A binder for this site on the DUF736 family protein has to cover exposed hydrophobic side chains on a set of β-strands while also accommodating the acidic and basic residues around them. Without any laboratory measurement, every structure and outcome here came from computational prediction.

The target sequence was: MSQIGSFTLSNDGTYTGTIKTLAIDAKARLVPSDPAATSDKAPDLRVIVSGVEIGAAWRRTSKEDRTYHSAKLDDPSFSAPIYANLFEGDDGKYALIWSR

The starting nanobody, numbered sequentially along its chain, was: QVQLVESGGGLVQAGGSLRLACIASGRTSSLEATAWFRQAPGKEREFVAAISLSSGRTYYGESVKGRFTISRDNAKNTVYLQMNRLKPEDTAVYFCAARDFDVLVYDLEELYSFWGQGTQVTVSS

Structure prediction before any mutation:
């Protein structure tokens, strides 16, 4: 597993930061989804990288009742979707953690 | 990489105590957190306790709060689990696990890349 992004949370619920891998080095935002969404399966966040929506994230709760987000990113330039989790770090920032 | 080895398991009577140790070797300077998980026969692996190696903050599962204490000795690359007032329901294989990033969620086993082989703890009534 590795950290591929670092984000700060604004008062409006938007996470702003960067995603950095060997293939990606770009500004990214995780933006609250439209509150009019009516499905329990609808994502809580949309993932926007360099102005392009390439993914979504869903709120999850750990077994000890800590919240985080599960994200899926996919783009024609990827050989496969990227799955990662967004977690709060000890420094008040949020880490995007990728796993194989 | 990192190798983890548990020790200190065994048979103990209810009400007794044991101290487990998790000794890390290899590229240990990158480690940011260590946790203990346990698995009883026929059950899912359960979070026991964790410690942030950078901040020293500790976290405990509800079933062990007040009875177990996790601690670290950075000079020895060792994390300890002091288990007091043991109960028969604490009987399990105890695993230490470690990771190289620091986030505030400690109870998801998929967040840990390095695992020990496990040590058996048996608490008799």
């Amino acid at each position: 597993m590795s950290q591929i992004g670092s984000f700060t949370l604004s008062n409006d619920g938007t996470y702003t930061g960067t995603i950095k891998t060997l293939a990606i080095d770009a500004k990214a935002r995780l933006v609250p989804s439209d509150p009019a969404a009516t499905s329990d399966k609808a994502p809580d966040l949309r993932v926007i990288v360099s102005g392009v929506e390439i993914g979504a994230a869903w709120r999850r709760t750990s077994k000890e009742d800590r919240t985080y987000h599960s994200a899926k990113l996919d783009d024609p330039s990827f050989s496969a979707p990227i799955y990662a989790n967004l977690f709060e770090g000890d420094d008040g920032k949020y880490a995007l953690i990728w796993s194989r | 990489q990192v190798q983890l080895v548990e020790s200190g398991g065994g048979l103990v009577q209810a009400g007794g105590s044991l101290r487990l140790a998790c000794i890390a070797s290899g590229r240990t300077s990158s480690l940011e957190a260590t946790a203990w998980f346990r698995q009883a026969p026929g059950k899912e692996r359960e979070f026991v306790a964790a410690i942030s190696l950078s901040s020293g903050r500790t976290y405990y599962g509800e079933s062990v709060k007040g009875r177990f204490t996790i601690s670290r000795d950075n000079a020895k690359n060792t994390v300890y689990l002091q288990m007091n007032r043991l109960k028969p329901e604490d009987t399990a294989v105890y695993f230490c696990a470690a990771r190289d990033f620091d986030v505030l969620v400690y109870d998801l086993e998929e967040l840990y890349s390095f695992w020990g082989q496990g040590t058996q703890v048996t608490v008799s009534s």

Its CDR3 supplied most of the interface, gathering Val103, Val105, Leu108 and Leu111 around the target's Phe87. At the edges, framework Glu44 formed a salt bridge with the target's Lys63, and CDR2 Arg57 formed another with its Asp90.

In the first round, Ser55Tyr + Leu104Asn was predicted to be very harmful to binding. In CDR2, Ser55 had only grazed the target's Asp90, whereas CDR3 Leu104 had lain along target residues Glu88 to Asp90, with backbone hydrogen bonds to Glu88 and Arg66. The variant could not be placed reliably, so either lost packing or tyrosine's bulk might have been responsible.

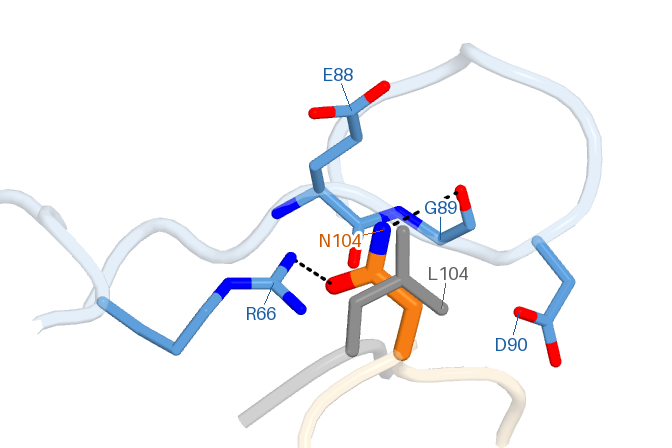
Leu104Asn near the target's Arg66, Glu88, Gly89 and Asp90, with the old side chain gray, the new one orange and target residues blue. Here and below, any dashes link polar atoms that lie close in one sampled model; only those that persist from model to model count as bonds in the text.

Applied to the starting binder, Thr28Ile + Asp100Glu + Ser113Gly was predicted to be beneficial. Position 28 in CDR1 made no lasting contact either way, and CDR3 positions 100 and 113 lost their faint touch on the target's Met1. The binder's Val105 gained packing against the target's Tyr68, perhaps because the loop settled differently, though the contacts did not single out a cause. All three substitutions were carried forward.

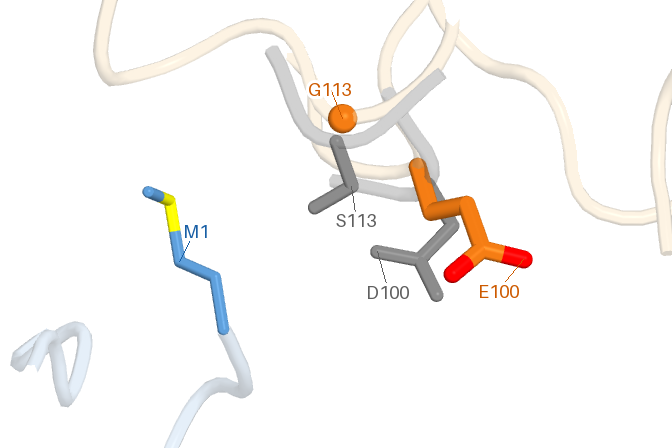
Asp100Glu and Ser113Gly near the target's Met1.

Next, Val103Pro + Tyr106Val in CDR3 strongly destabilized the modelled complex. Val103 had rested on the target's Phe87, while Tyr106 had no persistent partner. No convincing pose emerged; proline, which restricts the backbone and removes its amide hydrogen, may have distorted this stretch.

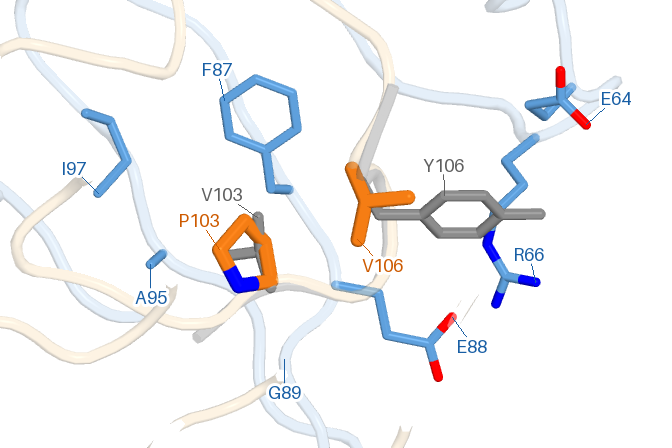
Val103Pro and Tyr106Val with target residues including Arg66, Phe87 and Ile97.

Tyr59Asp + Asp102Tyr + Asp107His came out far behind the best design so far in the prediction. CDR2 Tyr59 had brushed the target's Arg66, and CDR3 Asp102 had sat near the like-charged Asp90. Further along CDR3, Asp107 had hydrogen-bonded to the target's Ser62 and the backbone of Lys63 and Glu64. Histidine might not fit that small polar niche, but the variant gave no dependable structure to check.

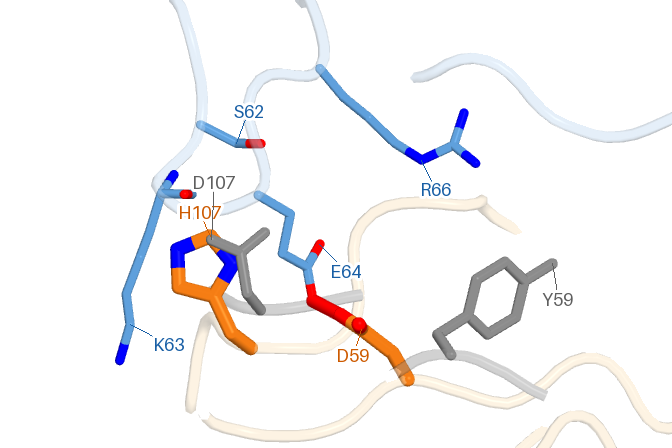
Asp107His and Tyr59Asp near the target's Ser62, Lys63, Glu64 and Arg66.

The CDR3 variant Asp102Asn + Tyr106Pro was expected to bind better and became the best design so far. Asparagine kept the shape of aspartate without its charge, and now lay against the target's Asp90, sharing a main-chain hydrogen bond with it. Pro106 packed on the target's Arg66, where tyrosine had found no steady contact. Relieved repulsion and a stiffer loop were both plausible contributors.

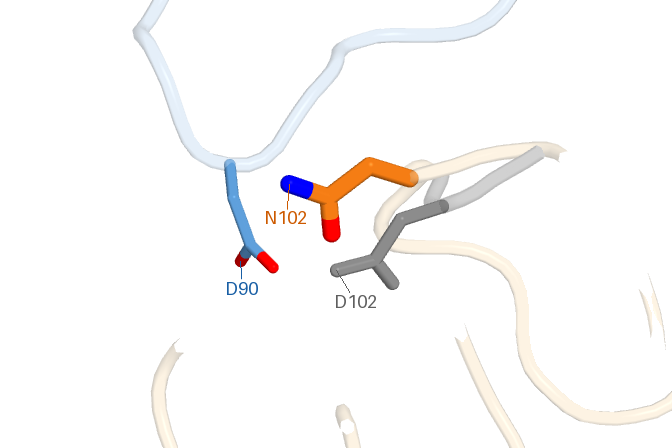
Asp102Asn beside the target's Asp90.

For predicted binding, Phe101Gly + Pro106Arg + Glu110Asn was severely harmful. Within CDR3, Phe101 had covered the target's Met1, Ser2 and Ile97, Pro106 had met Arg66, and Glu110 had leaned on Met1. No reliable pose remained, possibly because glycine removed a large hydrophobic surface or because arginine faced another positive charge.

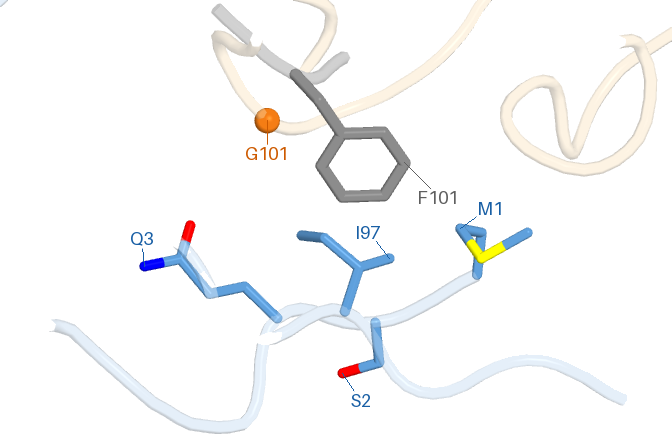
Phe101Gly near the target's Met1, Ser2, Gln3 and Ile97.

Leu104Ile + Val105Leu + Asp107Tyr was predicted to be highly detrimental. It reshaped the side chains lying along the target's Glu88 and against its Arg66, Tyr68 and Phe87, and put a bulky ring in place of the hydrogen-bonding aspartate. With no credible pose, these effects could not be separated.

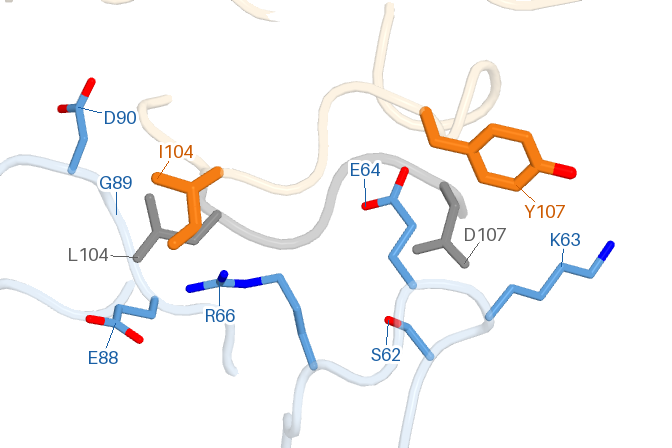
Leu104Ile and Asp107Tyr near the target's Ser62 to Glu64 and Glu88 to Asp90.

Ser30Ile + Ser55Thr left the modelled complex about as stable as before and was not retained. CDR1 position 30 stayed clear of the target, and Thr55 skimmed Asp90 just as serine had. These peripheral positions apparently had room for the changes but gained nothing from them.

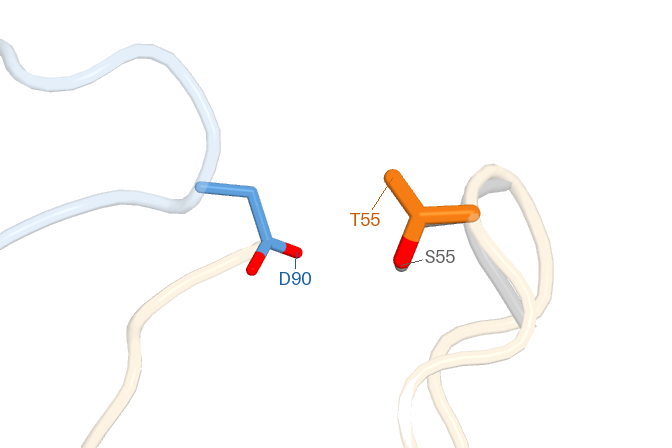
Ser55Thr beside the target's Asp90.

Arg57Tyr + Phe101Leu + Asp107Ile ranked far behind the best design so far in predicted binding. It removed the charge that paired with the target's Asp90, shrank the cover over Met1 and Ile97, and offered the Ser62 loop a side chain unable to hydrogen-bond. Any of these could explain why no trustworthy pose was found.

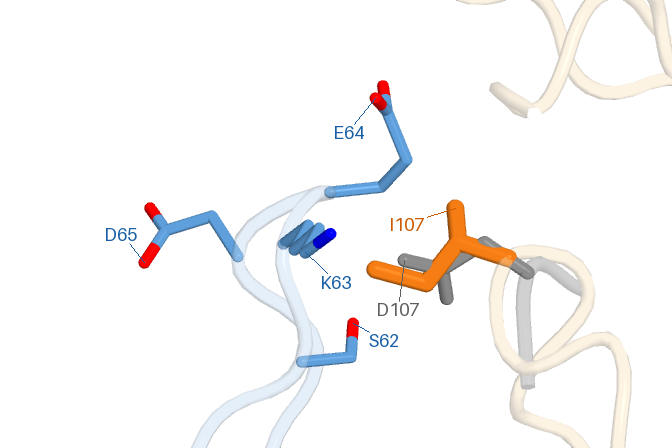
Asp107Ile near the target's Ser62 to Asp65, with the variant laid onto the earlier design's pose.

The Arg57Ala + Phe101Asp + Leu111Met variant was expected to bind much worse. Ala57 lost the salt bridge to the target's Asp90, and the hydrogen bond from the binder's Ser52 to that residue also disappeared. Asp101 still reached the target's Ile97 but no longer Met1 or Ser2. Met111 kept leucine's contacts with Phe87 and Ile97, making the other two substitutions the likelier causes.

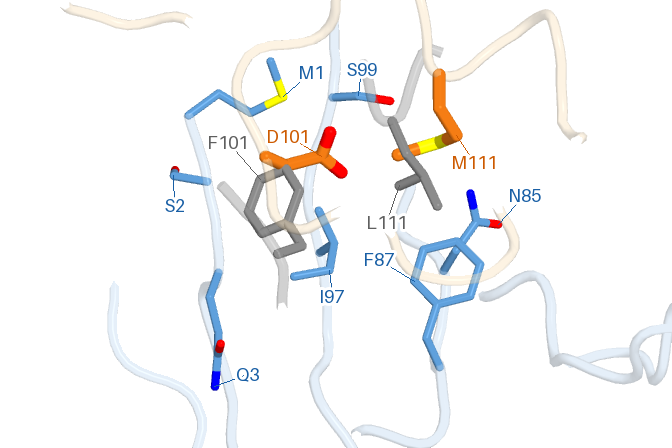
Leu111Met and Phe101Asp with target residues including Met1, Phe87 and Ile97.

In the next prediction, Arg57Ala + Tyr59Phe + Asp107Asn was very harmful to binding. Besides losing the Asp90 salt bridge, the binder gave up the hydroxyl of Tyr59, which had packed on the target's Arg66, and the charge at 107. Asparagine may be a poorer partner than a carboxylate for backbone amides, but the complex was too uncertain to show this.

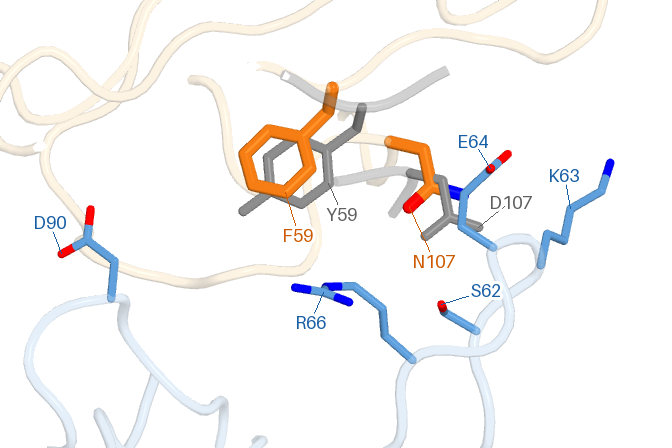
Asp107Asn and Tyr59Phe near the target's Ser62 to Glu64, Arg66 and Asp90.

Val103Tyr + Leu104Met + Leu111Arg was predicted to be strongly detrimental. Tyr103 kept the target's Phe87 and added Ile97, while Met104 held Glu88 but let go of Gly89 and Asp90. Arg111 left Phe87 and Ile97 for Met1 and a hydrogen bond to Asn85. The binder's Arg57 salt bridge and Asn102 main-chain bond to Asp90 were lost, and new hydrogen bonds from its Glu62 and Asn102 apparently could not compensate.

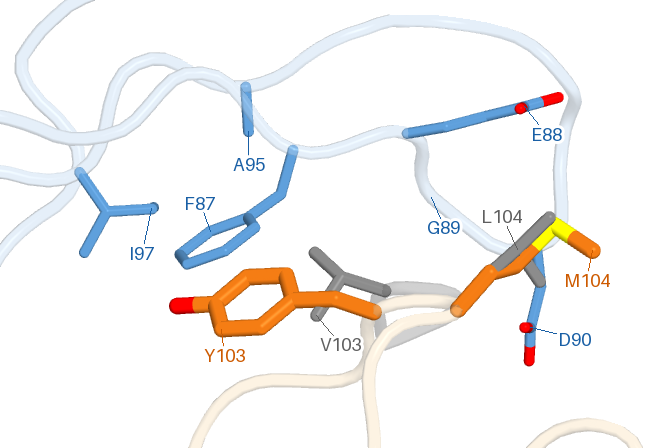
Leu104Met and Val103Tyr near the target's Phe87 to Asp90 and Ile97.

Asn102Asp + Val103Ile + Leu108Ser greatly destabilized the predicted complex, leaving no dependable pose. It restored a negative charge beside the target's Asp90, enlarged a side chain resting on Phe87, and replaced the leucine covering Tyr68 and Phe87 with a small polar residue. Repulsion and lost hydrophobic burial were both reasonable suspects.

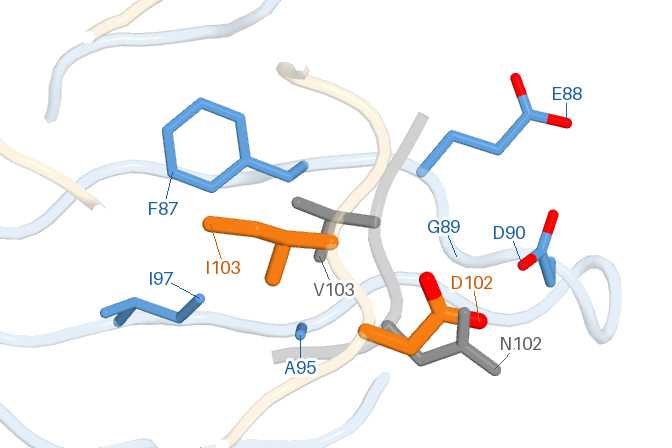
Val103Ile and Asn102Asp near the target's Phe87 to Asp90, with the variant laid onto the earlier design's pose.

Val105Asn + Asp107His fell far behind the best design so far in the calculation. An amide replaced the valine packed against the target's Arg66, Tyr68 and Phe87, and a ring replaced the carboxylate at Ser62. Burying a polar group against aromatics is usually costly, although no reliable structure confirmed that here.

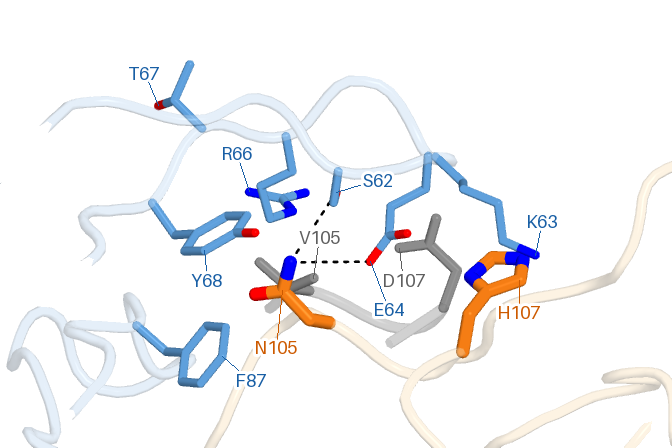
Val105Asn and Asp107His near the target's Ser62 to Glu64, Tyr68 and Phe87.

The Ser52Glu + Asp107Pro variant was expected to bind far more weakly and could not be docked convincingly. CDR2 Ser52 had hydrogen-bonded to the target's Asp90, which glutamate would probably repel. Proline at 107 had no polar side chain to offer the Ser62 loop.

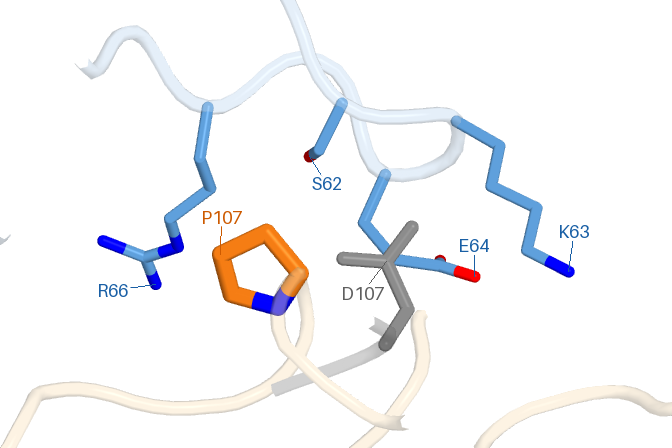
Asp107Pro near the target's Ser62, Lys63, Glu64 and Arg66.

Val103Tyr + Leu104Gln + Asp107Asn was very harmful to modelled binding. It put a larger ring at the target's Phe87, a polar side chain along Glu88 to Asp90, and a neutral amide by Ser62. No clear pose survived to show which mattered most.

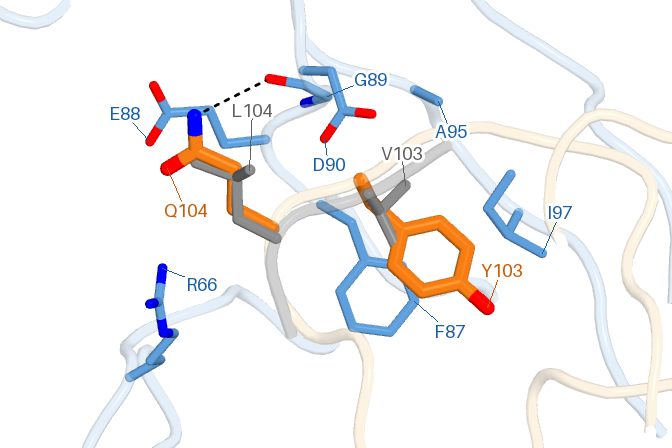
Leu104Gln and Val103Tyr near the target's Phe87 to Asp90 and Ile97.

Leu104Ile + Leu108Gln was predicted to be severely detrimental. Ile104 reproduced leucine's contacts, but Gln108 only skimmed the target's Tyr68 and Phe87, pointing to lost hydrophobic packing at 108. CDR2 also changed partners: Tyr59 gained a hydrogen bond to the target's Asp90, while Arg57 left Asp90 and approached the like-charged Arg66.

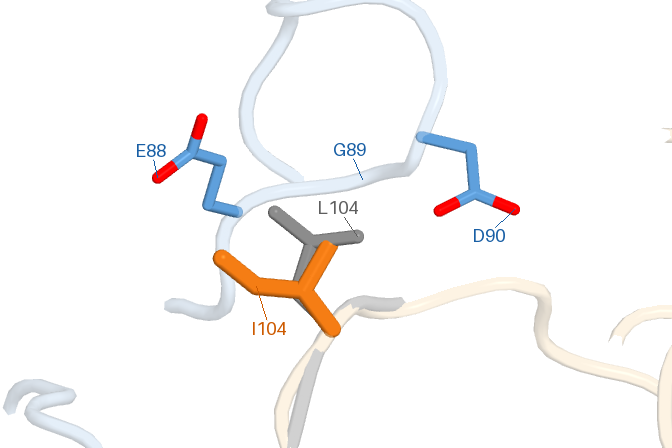
Leu104Ile beside the target's Glu88, Gly89 and Asp90.

Leu104Phe + Val105Leu + Leu111Ala strongly destabilized the computed complex. Two side chains grew, along the target's Glu88 and against its Tyr68, while the one covering Phe87 and Ile97 shrank to a methyl. Crowding or a cavity could be responsible, but there was no credible pose to inspect.

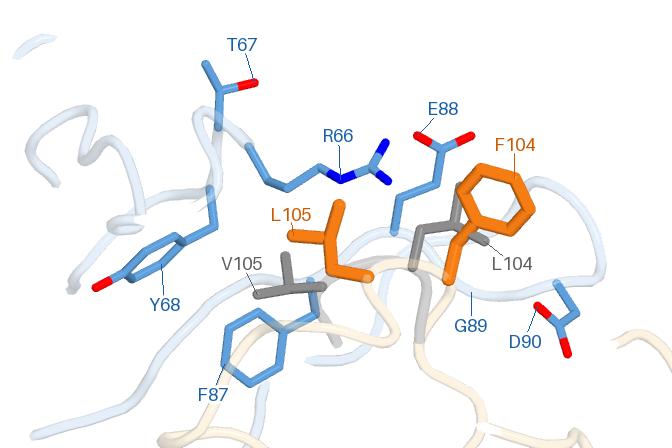
Leu104Phe and Val105Leu near the target's Arg66, Tyr68 and Phe87 to Asp90.

The best design overall carried Thr28Ile + Asp100Glu + Asp102Asn + Tyr106Pro + Ser113Gly. It was predicted to bind far better than the start, although its interface was modelled with only moderate confidence.

Its sequence was: QVQLVESGGGLVQAGGSLRLACIASGRISSLEATAWFRQAPGKEREFVAAISLSSGRTYYGESVKGRFTISRDNAKNTVYLQMNRLKPEDTAVYFCAAREFNVLVPDLEELYGFWGQGTQVTVSS

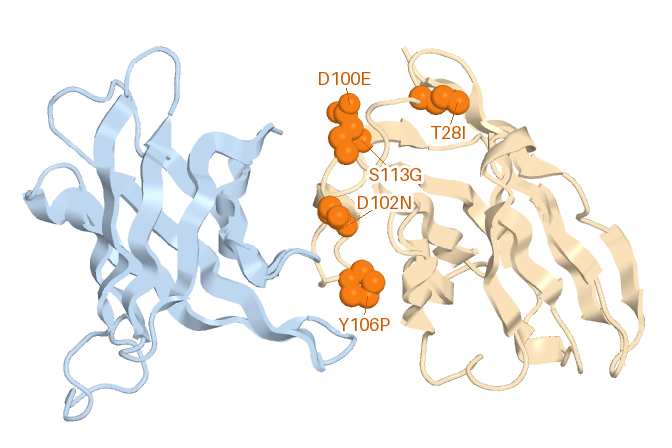
The whole final complex, with the target pale blue, the binder pale orange and side chains that differ from the start as orange spheres.

Because substitutions always came in groups, the preferences at individual positions remain inferences. The predictions favor a hydrophobic CDR3 face over the target's Phe87, Tyr68, Ile97 and Met1, built from Phe101, Val103, Val105, Leu108 and Leu111, with Leu104 pairing its backbone with the target's Glu88. They favor aspartate at 107 for the Ser62 loop, despite the nearby Glu64, and proline at 106 against Arg66. Around the target's Asp90, they favor positive or neutral polar partners: Arg57, Ser52 and Asn102. They argue against adding negative charge near Asp90, replacing Asp107, or making the hydrophobic side chains polar or markedly different in size.